# Mutating a minibinder against a VapC family toxin

The target was a type II toxin-antitoxin system VapC family toxin.

Target sequence: MIGLDTNVVVRYLVQDDPRQSPIASALIEDLTEADPGYLSLVTVVEVYWVLRRAYKVPGARCVEVLNGLLDARELRVERDEVVRSALAECRSGVDFADAVIAELGRAAGCQRTETFDRRAARHHAMHLIDEGAAAPNRPEPAATSSTSSEKTGLASTTAPVHTRTSG

Starting binder sequence: SADELRARAEALVARARARGFEVLSIEPATKKFLHLYLRTRSGDVRLLIIPVSVDMPDARFDDNLREFDEALDEINQ

Here is the predicted structure of the unmutated complex.
């Protein structure tokens, strides 16, 4: 069993390098179920991103390309059950990389995966963080302690400061 | 079989032409993938990488056709 790097898989799929693509094809097409190639989870996610970003392949097409790799008996994919579940979630509009993150979290026994990304939160195991939840926790200024005017019973000073910490 | 692969390739070509693409070529790029080269109305050349095998069930190919149509529509946008 041999490992396949992202570049080897991309040259095989895209066939855009007149020197490397024939070499990648010869290597991959000589594999068998008994002596397979190995794709790590990192390699699968990188292949997805290279097709999407560098080659502008539509997301639905990337999903079907990855399904084609999973169907190959001569290819063994790390955590193929996670990858299959993540690809199935892409039908609901979740990005593949986000679906992998969520499925790995679920498989590890996470209650949920926290995200700031609304698209990622379409995955049933992800939770969109409420960015306003920290802001309402302001201490109320007691306006009146040091004054006896009407003030405005609002002494003090605002303490909005917790909203200023990033993170 | 080769006849089934040819019929599936012809179905992909027909769908691309129906959506206004010029089909430049369709060919087996590898044992597991077809390459379909299209020209858009703006003159751009695009490659679609399509997993097709002789063992692929008809229901899976029909699902692939639906997603293929979505990819064509995305390119036209």
């Amino acid at each position: 069993m041999i490992g396949l790097d992202t570049n080897v898989v991309v040259r095989y799929l895209v066939q855009d390098d007149p020197r490397q693509s024939p070499i990648a094809s010869a290597l991959i097409e000589d594999l068998t179920e008994a002596d397979p190639g190995y794709l790590s989870l990192v390699t699968v996610v990188e292949v997805y991103w290279v097709l999407r970003r560098a080659y502008k392949v539509p997301g639905a097409r990337c999903v079907e390309v990855l399904n084609g790799l999973l169907d190959a008996r001569e290819l063994r994919v790390e955590r193929d059950e996670v990858v299959r579940s993540a690809l199935a979630e892409c039908r609901s509009g979740v990005d593949f990389a986000d679906a992998v993150i969520a499925e790995l979290g679920r498989a590890a026994g996470c209650q949920r995966t926290e995200t700031f990304d609304r698209r990622a939160a379409r995955h049933h195991a992800m939770h969109l963080i409420d960015e306003g939840a920290a802001a309402p926790n302001r201490p109320e200024p007691a306006a009146t302690s040091s004054t006896s005017s009407e003030k405005t019973g609002l002494a003090s000073t605002t303490a909005p400061v917790h909203t200023r910490t990033s993170g | 079989s080769a006849d089934e692969l040819r019929a599936r390739a012809e179905a992909l070509v027909a769908r691309a032409r129906a959506r206004g693409f010029e089909v430049l070529s369709i060919e087996p790029a590898t044992k597991k993938f077809l390459h379909l080269y299209l020209r858009t109305r703006s003159g751009d050349v695009r490659l679609l990488i399509i997993p097709v095998s002789v063992d692929m069930p008809d229901a899976r190919f029909d699902d692939n056709l639906r997603e293929f149509d979505e990819a064509l529509d995305e390119i036209n946008q």

All structures and outcomes here were computed, not measured in an assay.

## 1. Leu47→Pro/Glu74→Gln

Leu47→Pro/Glu74→Gln made for a far worse predicted binder, with no reliable bound structure. In the binder, Leu47 of strand 3 had grazed target Val14, and Glu74 of helix 2 had rested on target Pro58. Proline may have disrupted the strand, though the lost charge could also have mattered. The starting design was kept.

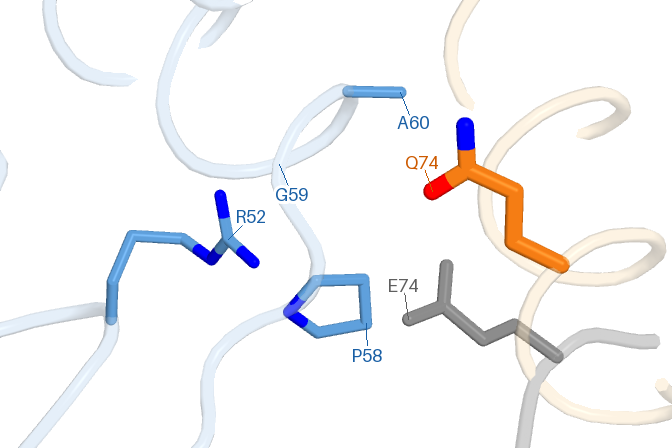
Binder Glu74→Gln is shown near target Arg52 and Pro58, with the old side chain gray, the new one orange and target residues blue. Only one of the repeated predictions is pictured each time, with dashes for its possible hydrogen bonds; the text counts only contacts that most of the models share.

## 2. Lys31→Pro/Arg60→Asp

When Lys31→Pro/Arg60→Asp was introduced, the predicted complex was far weaker, and its geometry was uncertain. The binder's loop residue Lys31 had made a backbone hydrogen bond to target Glu29, while Arg60 in helix 2 had paired with target Asp71. Aspartate could have turned that attraction into repulsion, but neither mutation was isolated. Both were dropped.

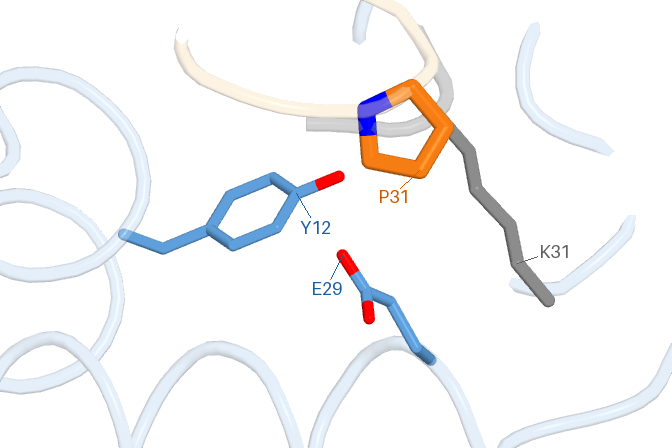
Binder Lys31→Pro is shown with target Tyr12 and Glu29.

## 3. Lys32→Arg/Asp63→Arg

The computed effect of Lys32→Arg/Asp63→Arg was favorable for binding. In the binder's loop, Arg32 preserved lysine's contact with target Ala72 and its salt bridge to target Glu74. In helix 2, Asp63 had lacked a consistent partner, whereas Arg63 paired with target Glu64 despite lying near target Arg91. The binder's own Glu74 also gained a salt bridge to target Arg52. The added charge pairs may have helped, and this became the best design so far.

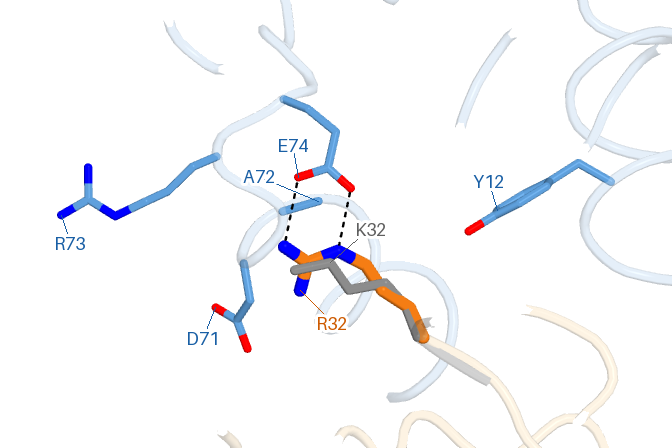
Binder Lys32→Arg is shown with target Ala72 and Glu74.

## 4. Lys31→Pro/Glu67→Ser

Lys31→Pro/Glu67→Ser rendered the binder stickier toward the target in the prediction. Pro31 still lay against target Glu29 without the backbone hydrogen bond, so proline was tolerable here. In helix 2, Glu67 had paired with target Arg91 but sat beside the like-charged target Glu64. Serine traded both interactions for hydrogen bonds to target Arg61 and the backbone of target Ala60, plausibly a better match for this mixed-charge patch. Both mutations were carried forward.

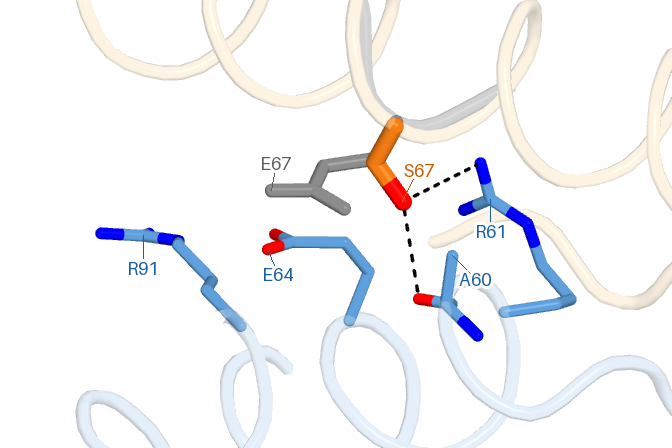
Binder Glu67→Ser is shown with target Ala60, Arg61, Glu64 and Arg91.

## 5. Ser67→Lys

With Ser67→Lys, predicted binding went down sharply. Lysine formed a salt bridge to target Glu64, but gave up serine's hydrogen bonds and approached the positive target Arg91. Binder Arg60 and Arg63 also lost their bridges to that glutamate. A long, charged side chain seemed to compete with its neighbors, and serine stayed.

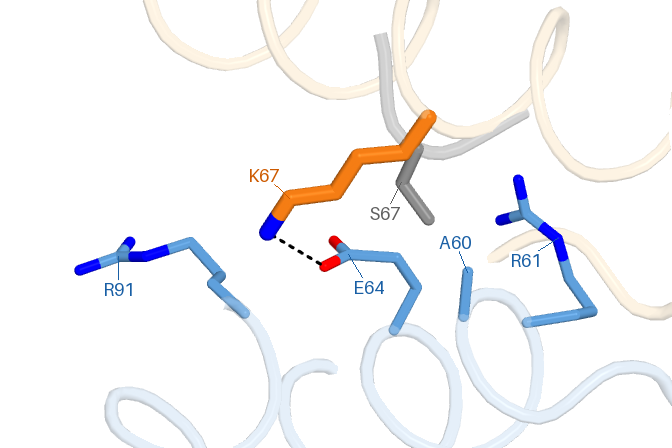
Binder Ser67→Lys is shown with target Ala60, Arg61, Glu64 and Arg91.

## 6. Leu34→Ile/Asn64→Glu

Against the target, Leu34→Ile/Asn64→Glu made for a much worse binder in the model. Binder position 34, in strand 2, had no lasting target contact with either side chain. In helix 2, Asn64 had hydrogen-bonded to target Arg61. Glutamate formed a salt bridge there instead, but brought its charge close to target Glu64. Binder Arg60 lost its bridge to that residue, and Ser67 its bond to target Ala60. The pair was rejected.

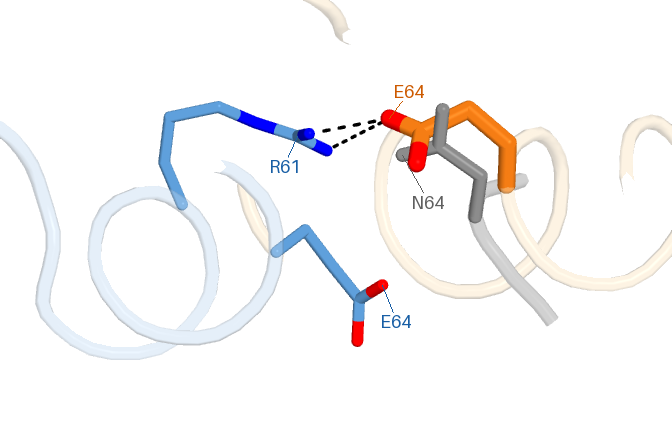
Binder Asn64→Glu is shown with target Arg61 and Glu64.

## 7. Asn64→Glu

When Asn64→Glu was introduced alone, the predicted complex was weaker, though less severely than with the pair. Again, hydrogen bonds to target Arg61 gave way to a salt bridge beside the like-charged target Glu64. A neutral amide probably suited this spot because it could engage one charged neighbor without repelling the other. Asparagine was retained.

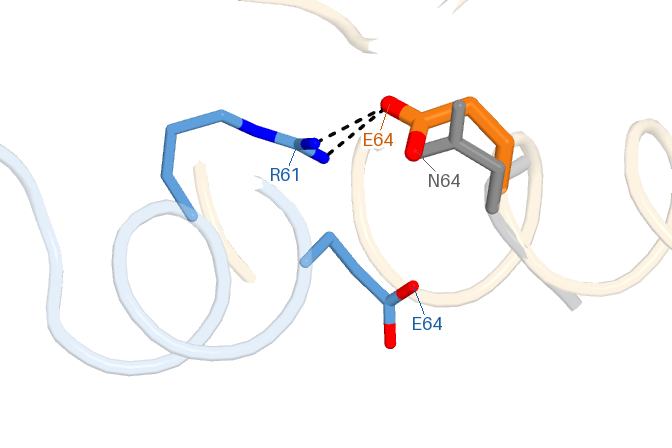
Binder Asn64→Glu is shown beside target Arg61 and Glu64.

## 8. Ala71→Gly

Ala71→Gly had a favorable effect on computed binding. Alanine in binder helix 2 had pressed against target Pro58, whereas glycine only brushed Pro58 and Ala60. Meanwhile, binder Arg46 and Leu47 in strand 3 gained contacts with target Lys56 and Val14, respectively, although Pro51 left target Gly68. Glycine usually destabilizes helices, but removing the methyl group may have let the binder settle more closely. This became the best design so far.

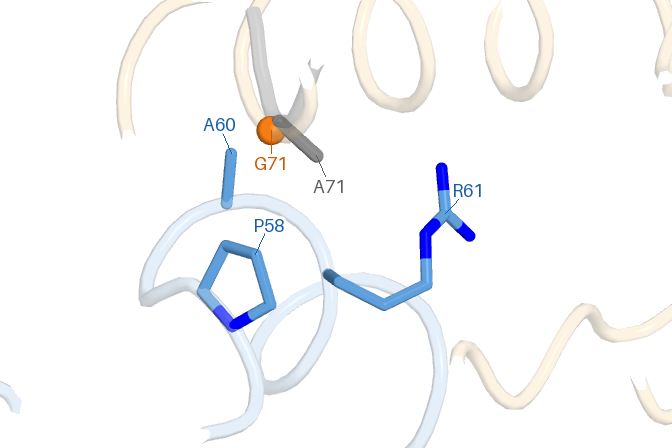
Binder Ala71→Gly is shown with target Pro58, Ala60 and Arg61.

## 9. Ala29→Gly/Glu74→Ile

Ala29→Gly/Glu74→Ile rendered the binder far less sticky in the prediction, leaving no dependable pose. Binder Ala29, in strand 1, had only skimmed target Gln15. Binder Glu74 had done much more, pairing with target Arg52, resting on Pro58 and hydrogen-bonding to the Gly59 backbone. Isoleucine could supply neither polar interaction, making it the likelier culprit, although glycine might also have loosened the strand. Neither was kept.

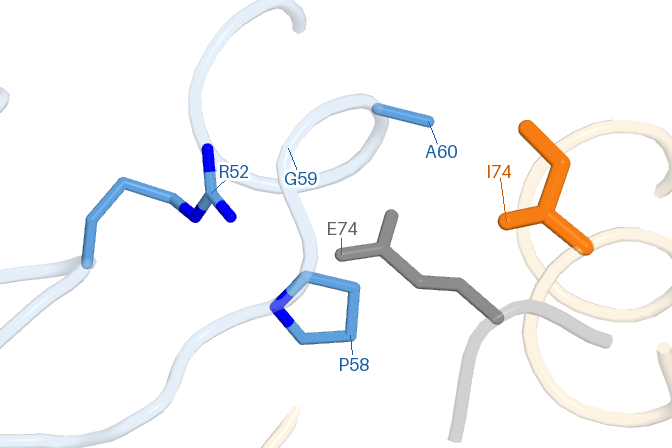
Binder Glu74→Ile is shown with target Arg52, Pro58 and Gly59.

## 10. Ala29→Asn/Glu74→Trp

With Ala29→Asn/Glu74→Trp, predicted binding fell steeply, again without a trustworthy complex. Asparagine replaced the alanine at the edge of target Gln15, and tryptophan put a bulky, uncharged ring where glutamate had met target Arg52 and Gly59. Every replacement of binder Glu74 had fared badly, suggesting that its carboxylate mattered, but each had come with a second mutation. This pair was also discarded.

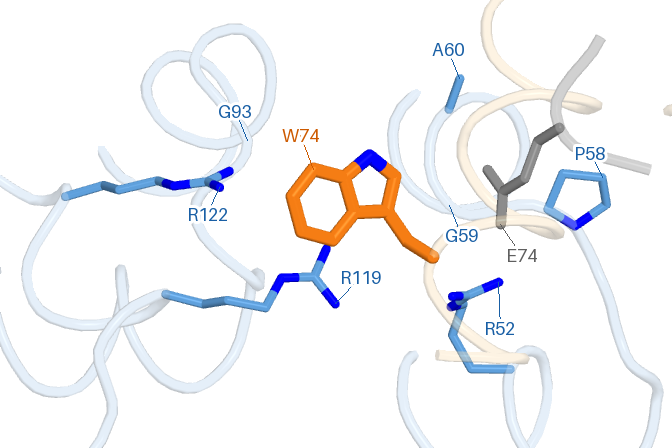
Binder Glu74→Trp is laid onto the earlier design's pose, near target Arg52, Pro58, Gly59 and Ala60.

## 11. Arg60→Leu

Arg60→Leu made for a far worse predicted binder. Arginine had bridged target Glu64 and Asp71, while leucine found no stable partner. Hydrogen bonds from binder Arg46 to target Lys56 and from binder Asn64's backbone to target Arg61 also vanished. Together with variant 2, this suggested that the acidic patch needed a positive partner. Arginine stayed.

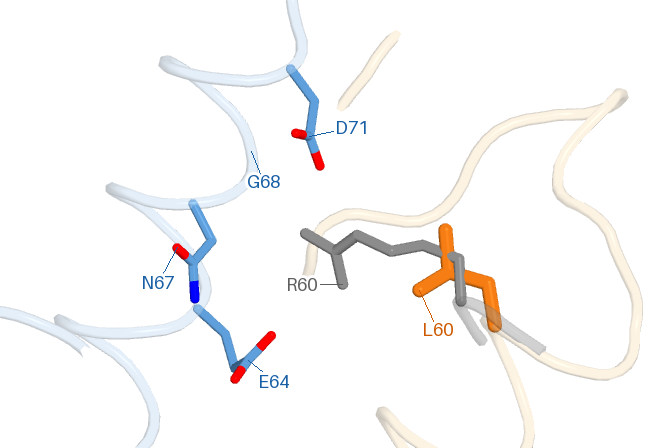
Binder Arg60→Leu is shown with target Glu64, Asn67, Gly68 and Asp71.

## 12. Phe33→Ala/Arg63→Glu

When Phe33→Ala/Arg63→Glu was introduced, the modeled complex was much weaker. Binder Phe33, in strand 2, had nestled among target Tyr12, Leu13, Val65, Gly68 and Leu69, and alanine held none of those contacts. Glu63 lost arginine's bridge to target Glu64 and only grazed target Arg91. Emptying a largely hydrophobic site was probably costly, though this variant could not separate the mutations. Both were dropped.

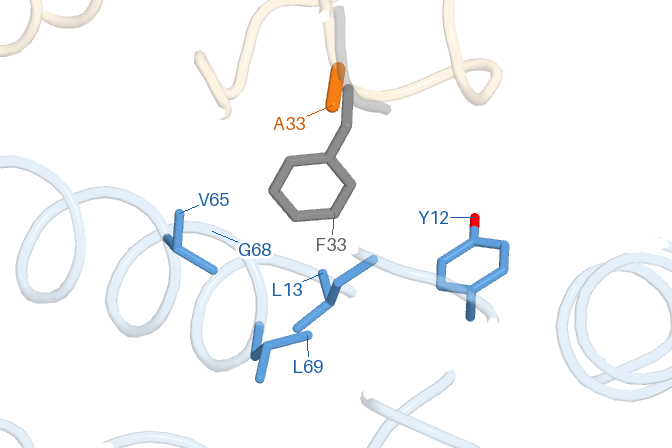
Binder Phe33→Ala is shown with target Tyr12, Leu13, Val65, Gly68 and Leu69.

## 13. Arg8→Leu/Leu34→Ile

The predicted effect of Arg8→Leu/Leu34→Ile was favorable. Neither binder position, in helix 1 and strand 2 respectively, touched the target consistently before or after. Elsewhere, binder Arg63 settled against target Glu64 as Arg60 lost its bridge to it, and binder Ser67 exchanged its hydrogen bond to target Ala60 for simple packing. These shifts did not clearly explain the gain, particularly since Ile34 had accompanied a large loss in variant 6. This became the best design so far.

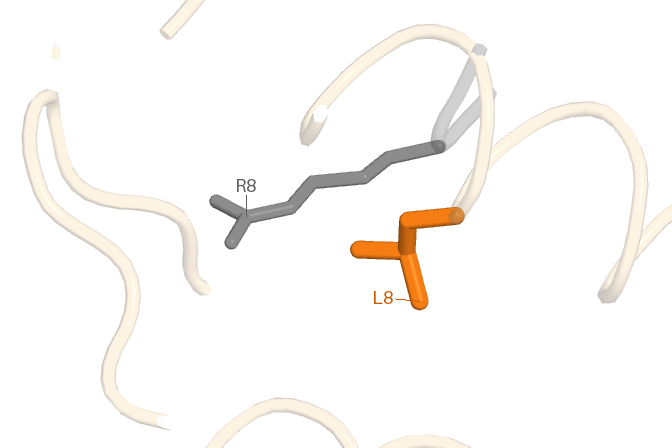
Binder Arg8→Leu is shown with no target residue close enough to be drawn.

## 14. Leu47→Phe/Pro51→Leu

Leu47→Phe/Pro51→Leu left the binder less sticky in the model. In strand 3, Phe47 kept target Val14 and added Val57, while position 51 moved from target Glu64 to Gly68. However, binder Thr30 lost its hydrogen bond to target Tyr12, and Phe33 lost contact with target Tyr12 and Gly68. The larger side chains may have nudged the sheet out of place, and neither was carried forward.

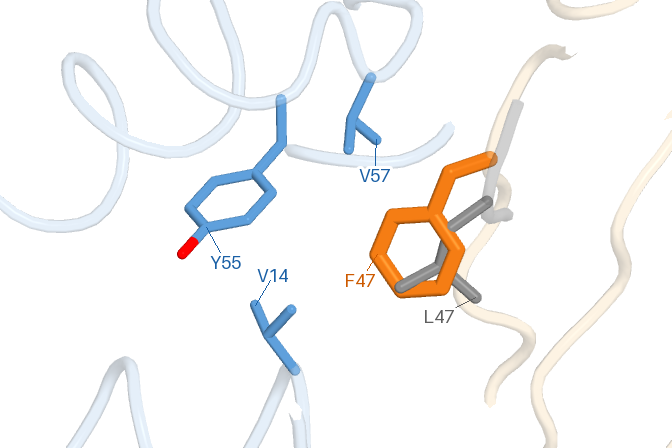
Binder Leu47→Phe is shown with target Val14, Tyr55 and Val57.

## 15. Arg63→Glu

With Arg63→Glu, predicted binding stayed about the same. Arginine had paired with target Glu64, whereas glutamate lay against that like charge and paired with target Arg91. Either charge could apparently find a partner here, which pointed to Phe33→Ala as the main problem in variant 12, albeit in a slightly different background. Arginine remained.

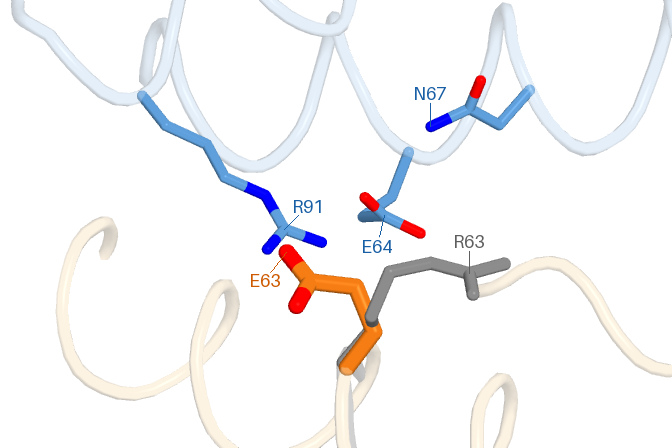
Binder Arg63→Glu is shown with target Glu64, Asn67 and Arg91.

## 16. Tyr37→Phe/Arg46→Lys

Tyr37→Phe/Arg46→Lys made for a worse predicted binder. In strand 2, Phe37 lost tyrosine's faint contact with target Val14. In strand 3, Lys46 kept arginine's hydrogen bond to the backbone of target Lys56 but no longer lay against that residue. These small losses may have outweighed a new salt bridge between binder Arg63 and target Asp71. Neither mutation was adopted.

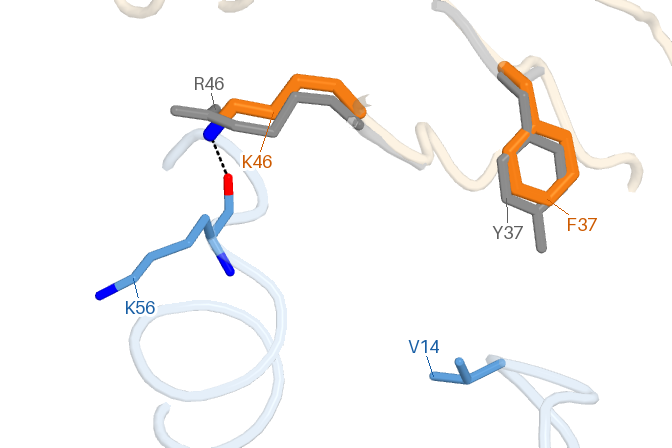
Binder Tyr37→Phe/Arg46→Lys is shown with target Val14 and Lys56.

## What the predictions favored

The best design overall was variant 13, carrying Arg8→Leu/Lys31→Pro/Lys32→Arg/Leu34→Ile/Asp63→Arg/Glu67→Ser/Ala71→Gly. It was predicted to bind far better than the starting design, with a confidently modeled interface.

Final binder sequence: SADELRALAEALVARARARGFEVLSIEPATPRFIHLYLRTRSGDVRLLIIPVSVDMPDARFDRNLRSFDEGLDEINQ

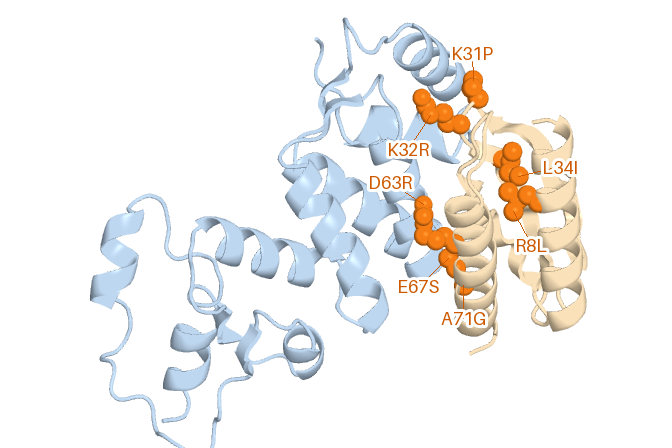
The final complex is shown with the target pale blue, the binder pale orange and side chains that differ from the start as orange spheres.

On the binder's sheet, the predictions favored a large hydrophobic residue at position 33, where phenylalanine filled the site around target Tyr12, Leu13, Val65 and Leu69. Leu47 and Ile49 extended the nonpolar contact, while Thr30, His35 and Arg46 hydrogen-bonded to target Tyr12, Leu13 and Lys56, respectively. In the loop, Arg32 paired with target Glu74.

Along helix 2, they favored a positive Arg60 facing target Asp71 and, less certainly, a negative Glu74 facing target Arg52. Between these, neutral polar Asn64 and Ser67 suited target Arg61, glycine at 71 suited the surface near target Pro58, and position 63 accepted either arginine or glutamate.

They disfavored shrinking Phe33, removing the charge from Arg60 or Glu74, and placing proline at 47 or extra bulk at 47 and 51 together. They also argued against charged side chains at 64 and 67, where a new salt bridge came with a nearby like charge and the loss of hydrogen bonds.